The target was an anti-sigma factor antagonist from Chloroflexota.

Target sequence: MKLISERKGAVLVISFAEEGGLEASNVMDFRESVMELLKEGDKVVLDLGRVNFVDSSGLGAIVALGRSLSRGGGELRLASVTPHVRTVFELTRLHRAFEIYDTVEEAVASFGTD

Starting minibinder sequence: SESLSERLEDIQENADFDDDVDDLLDEIKDIVEDAEESESDEEEIEELEEALDEFQEIMDENPDSPDAEIFERFMDLVFVELQEVRRAAN

A model of the two together, with the target as the first chain:
């Protein structure tokens, strides 16, 4: 899976190069690709703006990323969640577990106001 | 039904774990039940953090376990609850 990464100060922003889903057929590639980008203690914004579909495996991959970052002393925040994916987050109550921002810029700025 | 400990029990009952693994999961489930009965968000957070630490110790001691995916599922469920309590406490 092709991911785009950019460091904005102390924050690592990860986004998707192409529009598509995060689901059972590609979650292993997603996990491997993300792990190659991370450093211990990273604060990460996952830009979901190009993710228009997610299944239970995709949700699990997002949760596992958040857990891995938290264990390392970092944190995961989400940005640009699309309408369908937002609905899935609300049905599964994941919107209660993660900070979700309308834009990447807001999510990055949020780490400065902890 | 809907509590974290009941969800963990359902997963445990549908899996075919060895007795030793079941005993370890029972211990962690007891910690989760204590978190559900806690009188404050701070106590609940501490108990859920302890449960995650116990899961992690099991995974570290058993890195090639055939049950690794199920353990990760348990850890993810506990983590989501922990994050929910942390955000509600603030």
């Amino acid at each position: 899976m092709k991911l785009i990464s950019e460091r904005k100060g102390a924050v690592l922003v990860i986004s998707f190069a192409e529009e598509g889903g995060l689901e059972a057929s590609n979650v292993m590639d997603f996990r491997e690709s993300v792990m190659e980008l991370l450093k211990e203690g990273d604060k990460v914004v996952l830009d979901l703006g190009r993710v228009n579909f997610v299944d239970s495996s995709g949700l699990g991959a997002i949760v596992a990323l958040g857990r891995s970052l938290s264990r390392g002393g970092g944190e995961l925040r989400l940005a640009s969640v699309t309408p369908h994916v937002r609905t899935v987050f609300e049905l599964t109550r994941l919107h209660r577990a993660f900070e979700i921002y309308d834009t990447v810029e807001e999510a990055v700025a949020s780490f400065g106001t902890d | 039904s809907e509590s974290l400990s009941e969800r963990l029990e359902d997963i445990q009952e549908n899996a075919d774990f060895d007795d030793d693994v079941d005993d370890l999961l029972d211990e962690i489930k007891d910690i989760v039940e204590d978190a559900e009965e806690s009188e404050s968000d701070e106590e609940e957070i501490e108990e859920l953090e302890e449960a995650l630490d116990e899961f992690q110790e099991i995974m570290d001691e058993n890195p090639d376990s055939p049950d690794a995916e199920i353990f990760e599922r348990f850890m993810d469920l506990v983590f989501v609850e922990l994050q929910e309590v942390r955000r509600a406490a603030n």

Every structure and every effect on binding described here was predicted by computer, not measured.

The first mutant combined M75Q and R86L in helix 4 of the binder, where Met75 lay against target Arg67 and Arg86 only grazed target Ser70. Relative to the starting design, which served as the reference, the modelled interface deteriorated sharply. No reliable binding mode emerged, so neither the more polar side chain at 75 nor the lost charge at 86 could be singled out.

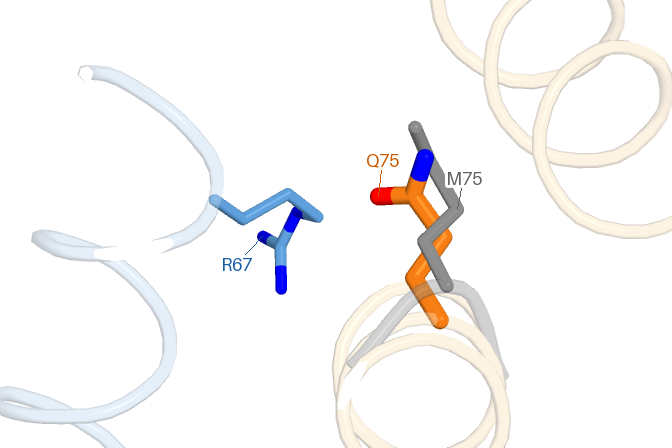
M75Q beside target Arg67, with the old side chain in gray, the new one in orange and target residues in blue. Here and below, any dashes link polar atoms that lie close in one sampled model; the description keeps to bonds found in a majority of the models.

Q56P and D76E came next. Binder Gln56, in helix 3, hydrogen-bonded to and rested on target Arg71, while Asp76, in helix 4, touched target Val63 and formed a salt bridge with Arg67. The result was a severe deterioration, and the binder could not be placed with confidence. Proline lacks a backbone NH and may have disrupted helix 3, although the longer acid at 76 could also have fitted poorly.

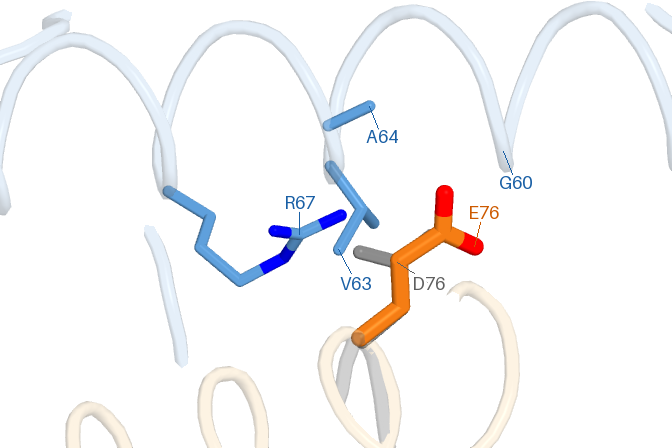
D76E laid onto the reference pose, near target Gly60, Val63, Ala64 and Arg67.

Another mutant paired L24K, at a helix 2 position with no lasting target contact, with Q83L in helix 4, where the glutamine touched target Ala97. The modelled interface improved, and this mutant became the reference. Leu83 reached both Ala97 and Phe98 of the target, although binder Arg87 no longer leaned on target Arg96. Lys24 stayed out of contact. A hydrocarbon side chain plausibly suited this nonpolar patch better than an amide, but the two substitutions were not separated.

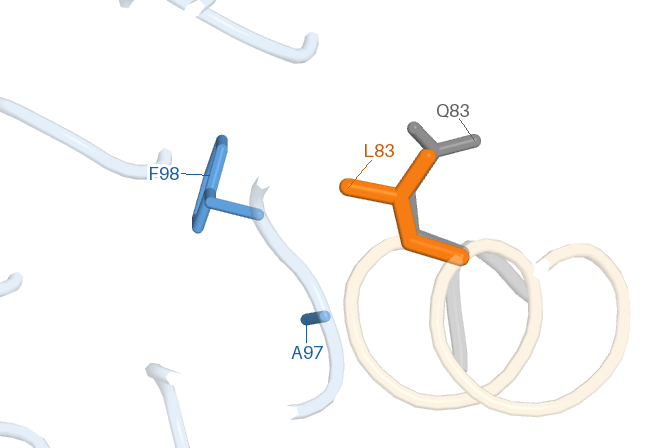
Q83L with target Ala97 and Phe98.

E72Y and F79E were both made in helix 4. In the reference, Glu72 formed a salt bridge with target Arg67, and Phe79 lay across target Gly66, Arg67 and Ser70. The modelled interface deteriorated greatly, leaving no dependable pose. The mutant had given up an ion pair and replaced a broad nonpolar ring with a charge, either of which could have been costly.

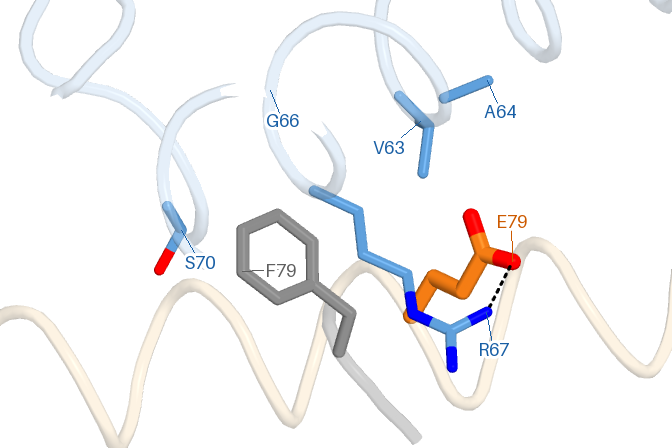
F79E among target Val63, Ala64, Gly66, Arg67 and Ser70.

F79Y added a hydroxyl to that same ring. It was combined with R87Q, which removed a helix 4 arginine that hydrogen-bonded to the backbone of target His95 and Phe98 and touched Ala97, Phe98 and Glu99. Here the modelled interface deteriorated. Tyr79 kept the ring's contacts and added a hydrogen bond to the backbone of target Gly66, whereas Gln87 merely brushed target residues 96 to 99. The lost arginine bonds seemed the likelier cause, though a cost from the tyrosine could not be excluded.

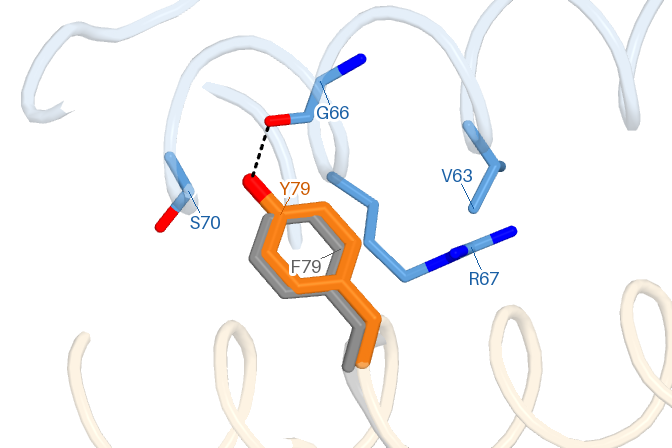
F79Y with target Val63, Gly66, Arg67 and Ser70.

In the following mutant, E72F replaced the binder's salt bridge partner for target Arg67, and L83N replaced the leucine on target Ala97 and Phe98. Deterioration followed, and the binder adopted a different pose. Phe72 settled among target Val27, Arg31, Ser57, Gly60, Ala61 and Ala64, while Asn83 hardly reached the target. Adding a nonpolar group at one end of the binding surface and removing one at the other may have shifted the binder.

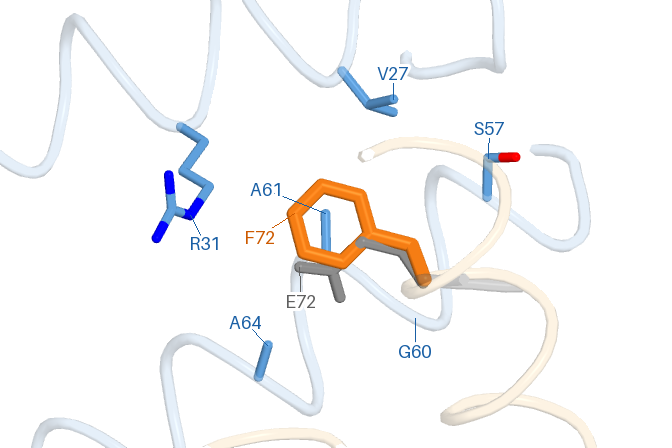
E72F, with the old binder laid onto the new pose, near target Val27, Arg31, Ser57, Gly60, Ala61 and Ala64.

M75K and R87N altered the methionine resting on target Arg67 and the arginine bonded to the backbone of target His95 and Phe98. The modelled interface deteriorated steeply, and no credible complex was obtained. Lysine would have brought a positive charge close to Arg67, and asparagine was probably too short to reach the backbone that the arginine had held.

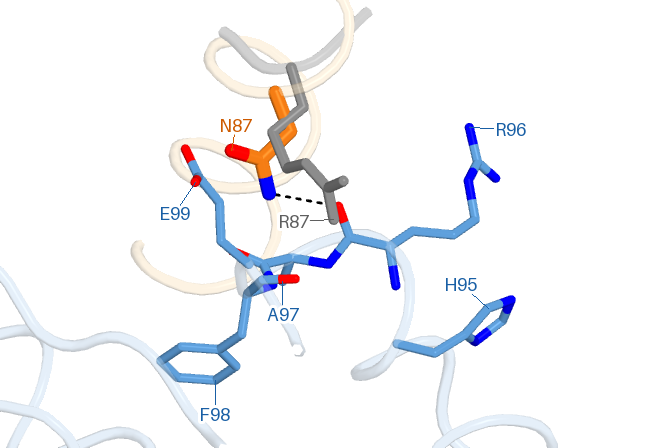
R87N with target His95, Arg96, Ala97, Phe98 and Glu99.

E72D shortened the acid paired with target Arg67, while F79L put a smaller hydrophobic group in place of the ring on target Gly66, Arg67 and Ser70. Together they caused a marked deterioration, with no well-defined pose. Each preserved the general character of its side chain, which suggested that reach or shape mattered at one or both positions.

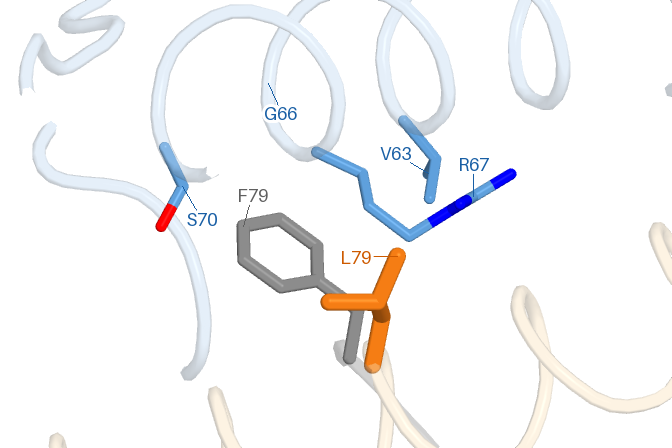
F79L laid onto the reference pose, near target Val63, Gly66, Arg67 and Ser70.

V80T was tested alone, at a helix 4 valine that contacted target Val63 and Leu94. The modelled interface deteriorated. Thr80 made only glancing contact with those residues and with target Ala97. Because threonine resembles valine in shape, the likely cause was the hydroxyl that replaced a methyl group in nonpolar surroundings.

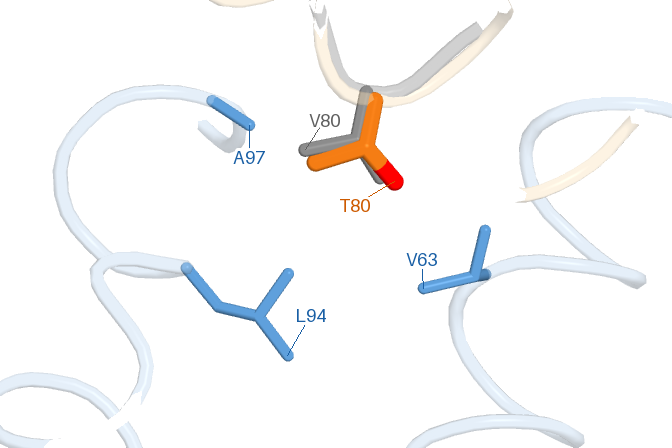
V80T with target Val63, Leu94 and Ala97.

F55L changed a helix 3 residue that had no persistent target contact, and the accompanying E84I changed a helix 4 glutamate lying against target Arg96 and Ala97. This pair improved the modelled interface and was carried forward. Ile84 kept those neighbours and added target Arg93, presumably using the hydrocarbon stems of the arginines as a packing surface. Binder Glu81 gained a salt bridge with Arg93, although binder Arg7 came close to the same positive charge and Arg87 lost contact with target Ala97. Leu55 still did not engage the target, but an indirect contribution remained possible.

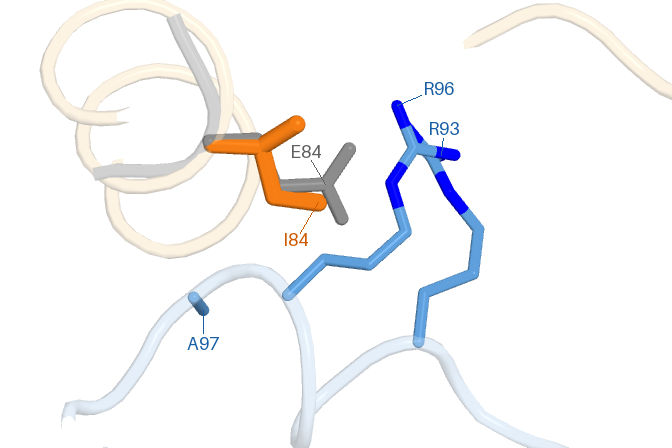
E84I with target Arg93, Arg96 and Ala97.

The single substitution L83I exchanged the leucine on target Ala97 and Phe98 for its isomer. A large deterioration of the modelled interface resulted. Ile83 touched only Ala97, and binder Arg87 lost its hydrogen bond to the backbone of target His95. Isoleucine branches next to the main chain, and bulk in that place may have kept the helix from seating properly.

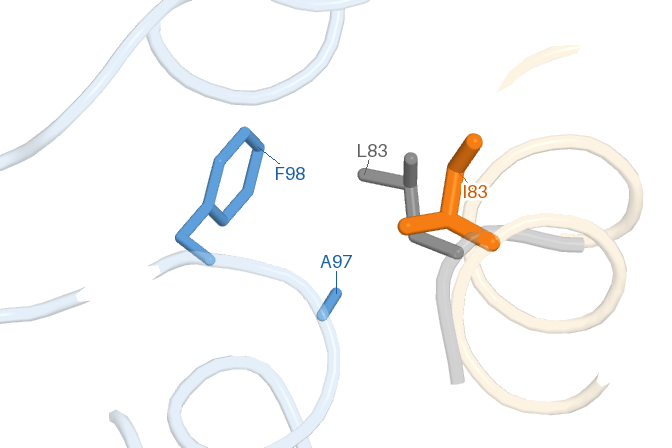
L83I with target Ala97 and Phe98.

M75A trimmed the side chain lying on target Arg67 to a methyl group. The modelled interface improved, making this mutant the reference. Ala75 still touched Arg67, so the contacts offered no clear explanation. Alanine favors helices and may have left the arginine more room, which would also fit the poor showing of the mutants carrying glutamine or lysine here.

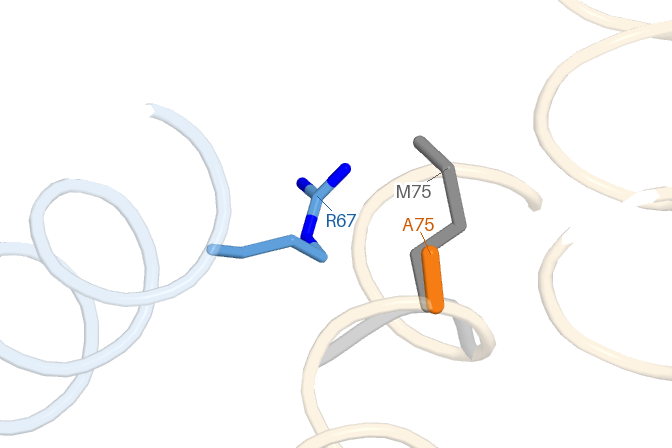
M75A beside target Arg67.

With L83M, the leucine contacting target Ala97 and Phe98 became an unbranched, flexible residue. The modelled interface was essentially unchanged, and leucine was retained. Met83 touched only Ala97, while binder Asp76 picked up target Ala64. Since methionine lost Phe98 without evident penalty, isoleucine had probably suffered from its shape more than from losing that contact.

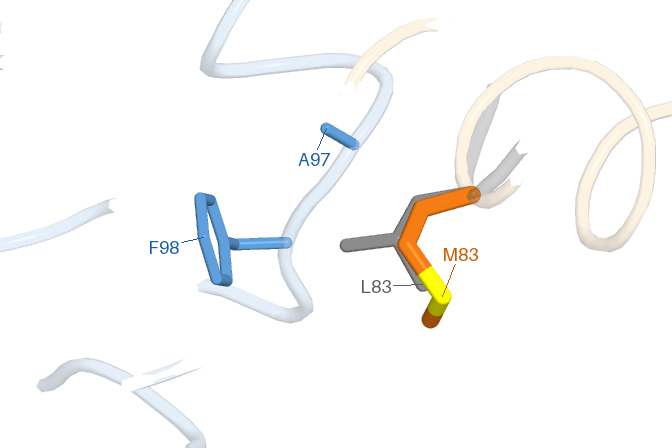
L83M with target Ala97 and Phe98.

F79L was then examined by itself, again removing the ring that covered target Gly66, Arg67 and Ser70. The modelled interface deteriorated badly. Leu79 contacted target Val63 and Arg67 instead. Binder Arg86 gained a hydrogen bond to target Ser70, but Gln56 lost its packing on target Arg71, and Ala75 and Asp76 lost their contact and salt bridge, respectively, with Arg67. A flat ring over the space left by glycine apparently held the neighbouring interactions in register.

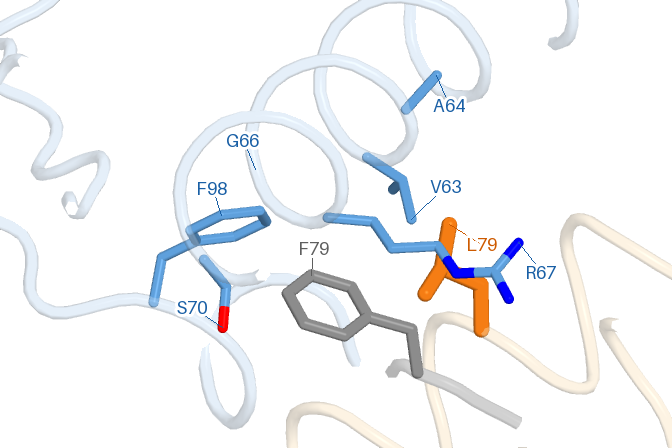
F79L with target Val63, Ala64, Gly66, Arg67, Ser70 and Phe98.

E81P and I84P replaced the glutamate paired with target Arg93 and the isoleucine on target Arg93, Arg96 and Ala97. The deterioration was drastic, and no trustworthy pose remained. Besides removing those side chains, two prolines a turn apart probably broke helix 4, which carried most of the interface.

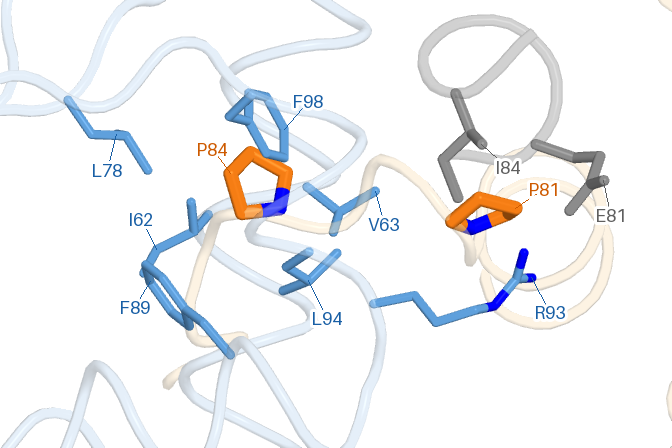
I84P and E81P laid onto the reference pose, near target Val63, Phe89, Arg93, Leu94 and Phe98.

R87I was made alone. In the reference, Arg87 hydrogen-bonded to the backbone of target His95, Arg96 and Phe98 and touched Glu99. The modelled interface deteriorated strongly. Ile87 reached only target Ala97 and had no side-chain donor to offer. Together with the glutamine and asparagine mutants, this suggested that the site needed both the length of arginine and its hydrogen-bonding tip.

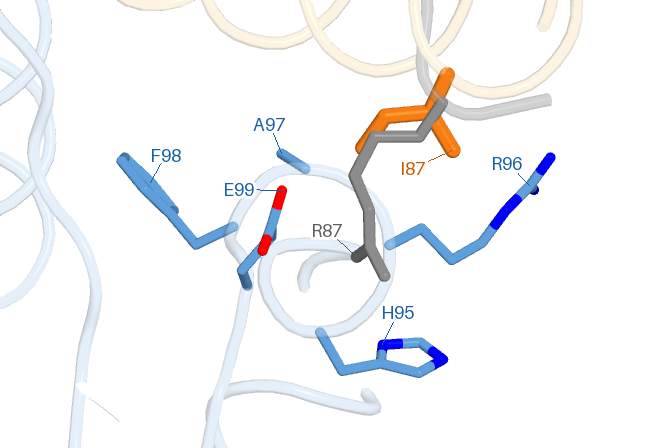
R87I with target His95, Arg96, Ala97, Phe98 and Glu99.

A further mutant combined F79L, at the ring on target Gly66, Arg67 and Ser70, with I84S, at the isoleucine on target Arg93, Arg96 and Ala97. Its modelled interface deteriorated profoundly, to the point that the pose was uncertain. F79L alone had been very damaging, so the cost of the small, polar serine could not be judged.

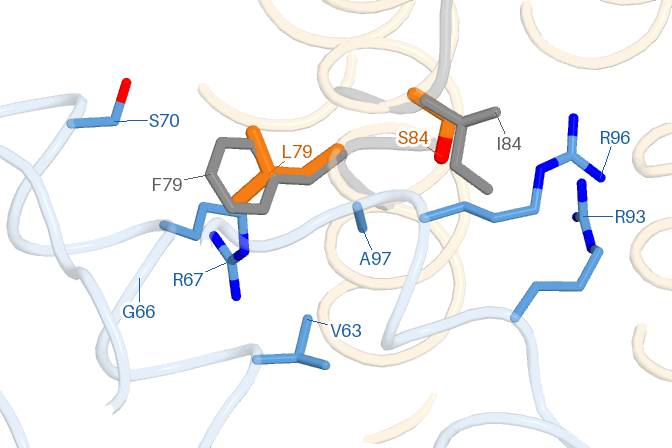
F79L and I84S laid onto the reference pose, near target Gly66, Arg67, Ser70, Arg93, Arg96 and Ala97.

D41L, at a helix 3 position without a steady target partner, was paired with D76N, at the aspartate that touched target Val63 and formed a salt bridge with Arg67. The modelled interface improved, and both substitutions entered the reference. Asn76 kept the Val63 contact and hydrogen-bonded to Arg67 and to the backbone of target Gly60. Elsewhere, binder Val80 lost target Leu94 and Arg87 lost target Glu99. Unlike a carboxylate, an amide can donate to a backbone carbonyl, which may have outweighed the lost ion pair. Leu41 made no regular contact, but its share was not isolated.

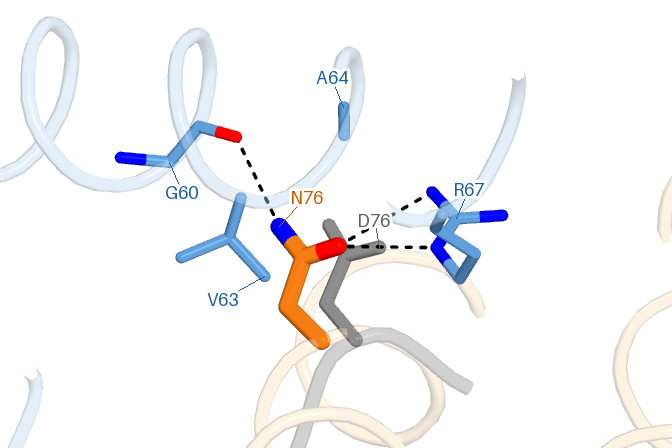
D76N with target Gly60, Val63, Ala64 and Arg67.

N76S shortened the asparagine that linked target Gly60, Val63 and Arg67, and V80Y enlarged the valine resting on Val63. The modelled interface deteriorated substantially. Ser76 scarcely reached Val63 and Arg67. Tyr80 contacted target Val63, Leu94 and Ala97 and hydrogen-bonded to the backbone of Thr92 and Leu94, while binder Gln56 gained a hydrogen bond to target Arg71 and Arg87 regained target Ala97. These additions did not compensate, perhaps because the asparagine's bonds mattered more or because the tyrosine crowded the site.

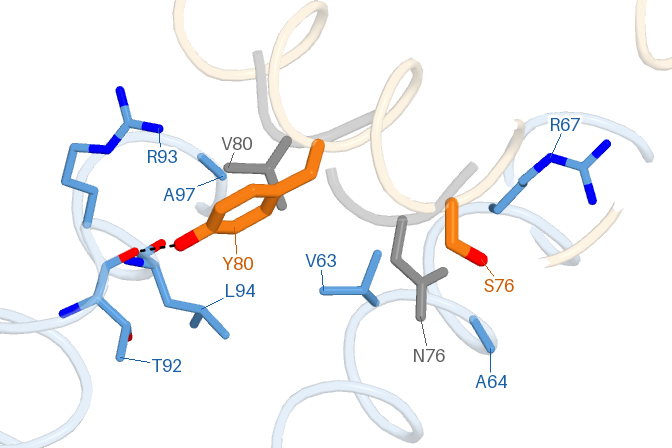
V80Y and N76S with target Val63, Ala64, Arg67, Thr92, Arg93, Leu94 and Ala97.

The best design overall therefore carried L24K, D41L, F55L, M75A, D76N, Q83L and E84I. Its modelled interface was confidently predicted and greatly improved over that of the starting design.

Final sequence: SESLSERLEDIQENADFDDDVDDKLDEIKDIVEDAEESESLEEEIEELEEALDELQEIMDENPDSPDAEIFERFANLVFVELLIVRRAAN

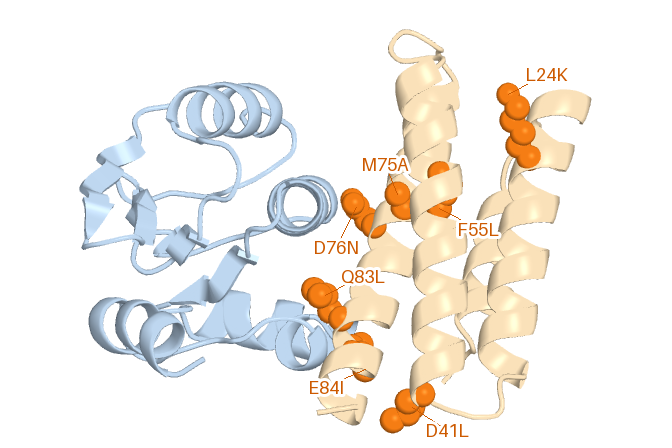
The final complex, with the target in pale blue, the binder in pale orange and side chains that differ from the start as orange spheres.

The predictions favored an unbroken helix 4 with closely fitted nonpolar side chains along its middle. These were phenylalanine at 79 over target Gly66, Arg67 and Ser70, valine at 80 on target Val63, leucine or methionine at 83 by target Ala97, and isoleucine at 84 against target Arg93, Arg96 and Ala97. Beside target Arg67 they favored a small alanine at 75 and an asparagine at 76, which also reached the backbone of target Gly60. At 87 they favored arginine, bonded to the target backbone around Arg96 and Phe98. The support for Asn76, Ile84 and Leu83 over the original residues came from paired substitutions.

Polar binder residues complemented the target's arginines around this core: Glu72 met Arg31 and Arg67, Asp60 met Arg71, Glu81 met Arg93, and Gln56 touched Arg67 and Arg71. None of these was tested alone.

The clearest things to avoid, according to the predictions, were leucine at 79, threonine at 80, and isoleucine at 83 or 87. Prolines in the contacting helices, replacements for Glu72 and long polar side chains at 75 also fared poorly, though only in double mutants. Neither extra contacts nor chemical similarity guaranteed a good modelled interface, which appeared to depend on the shape and reach of each side chain.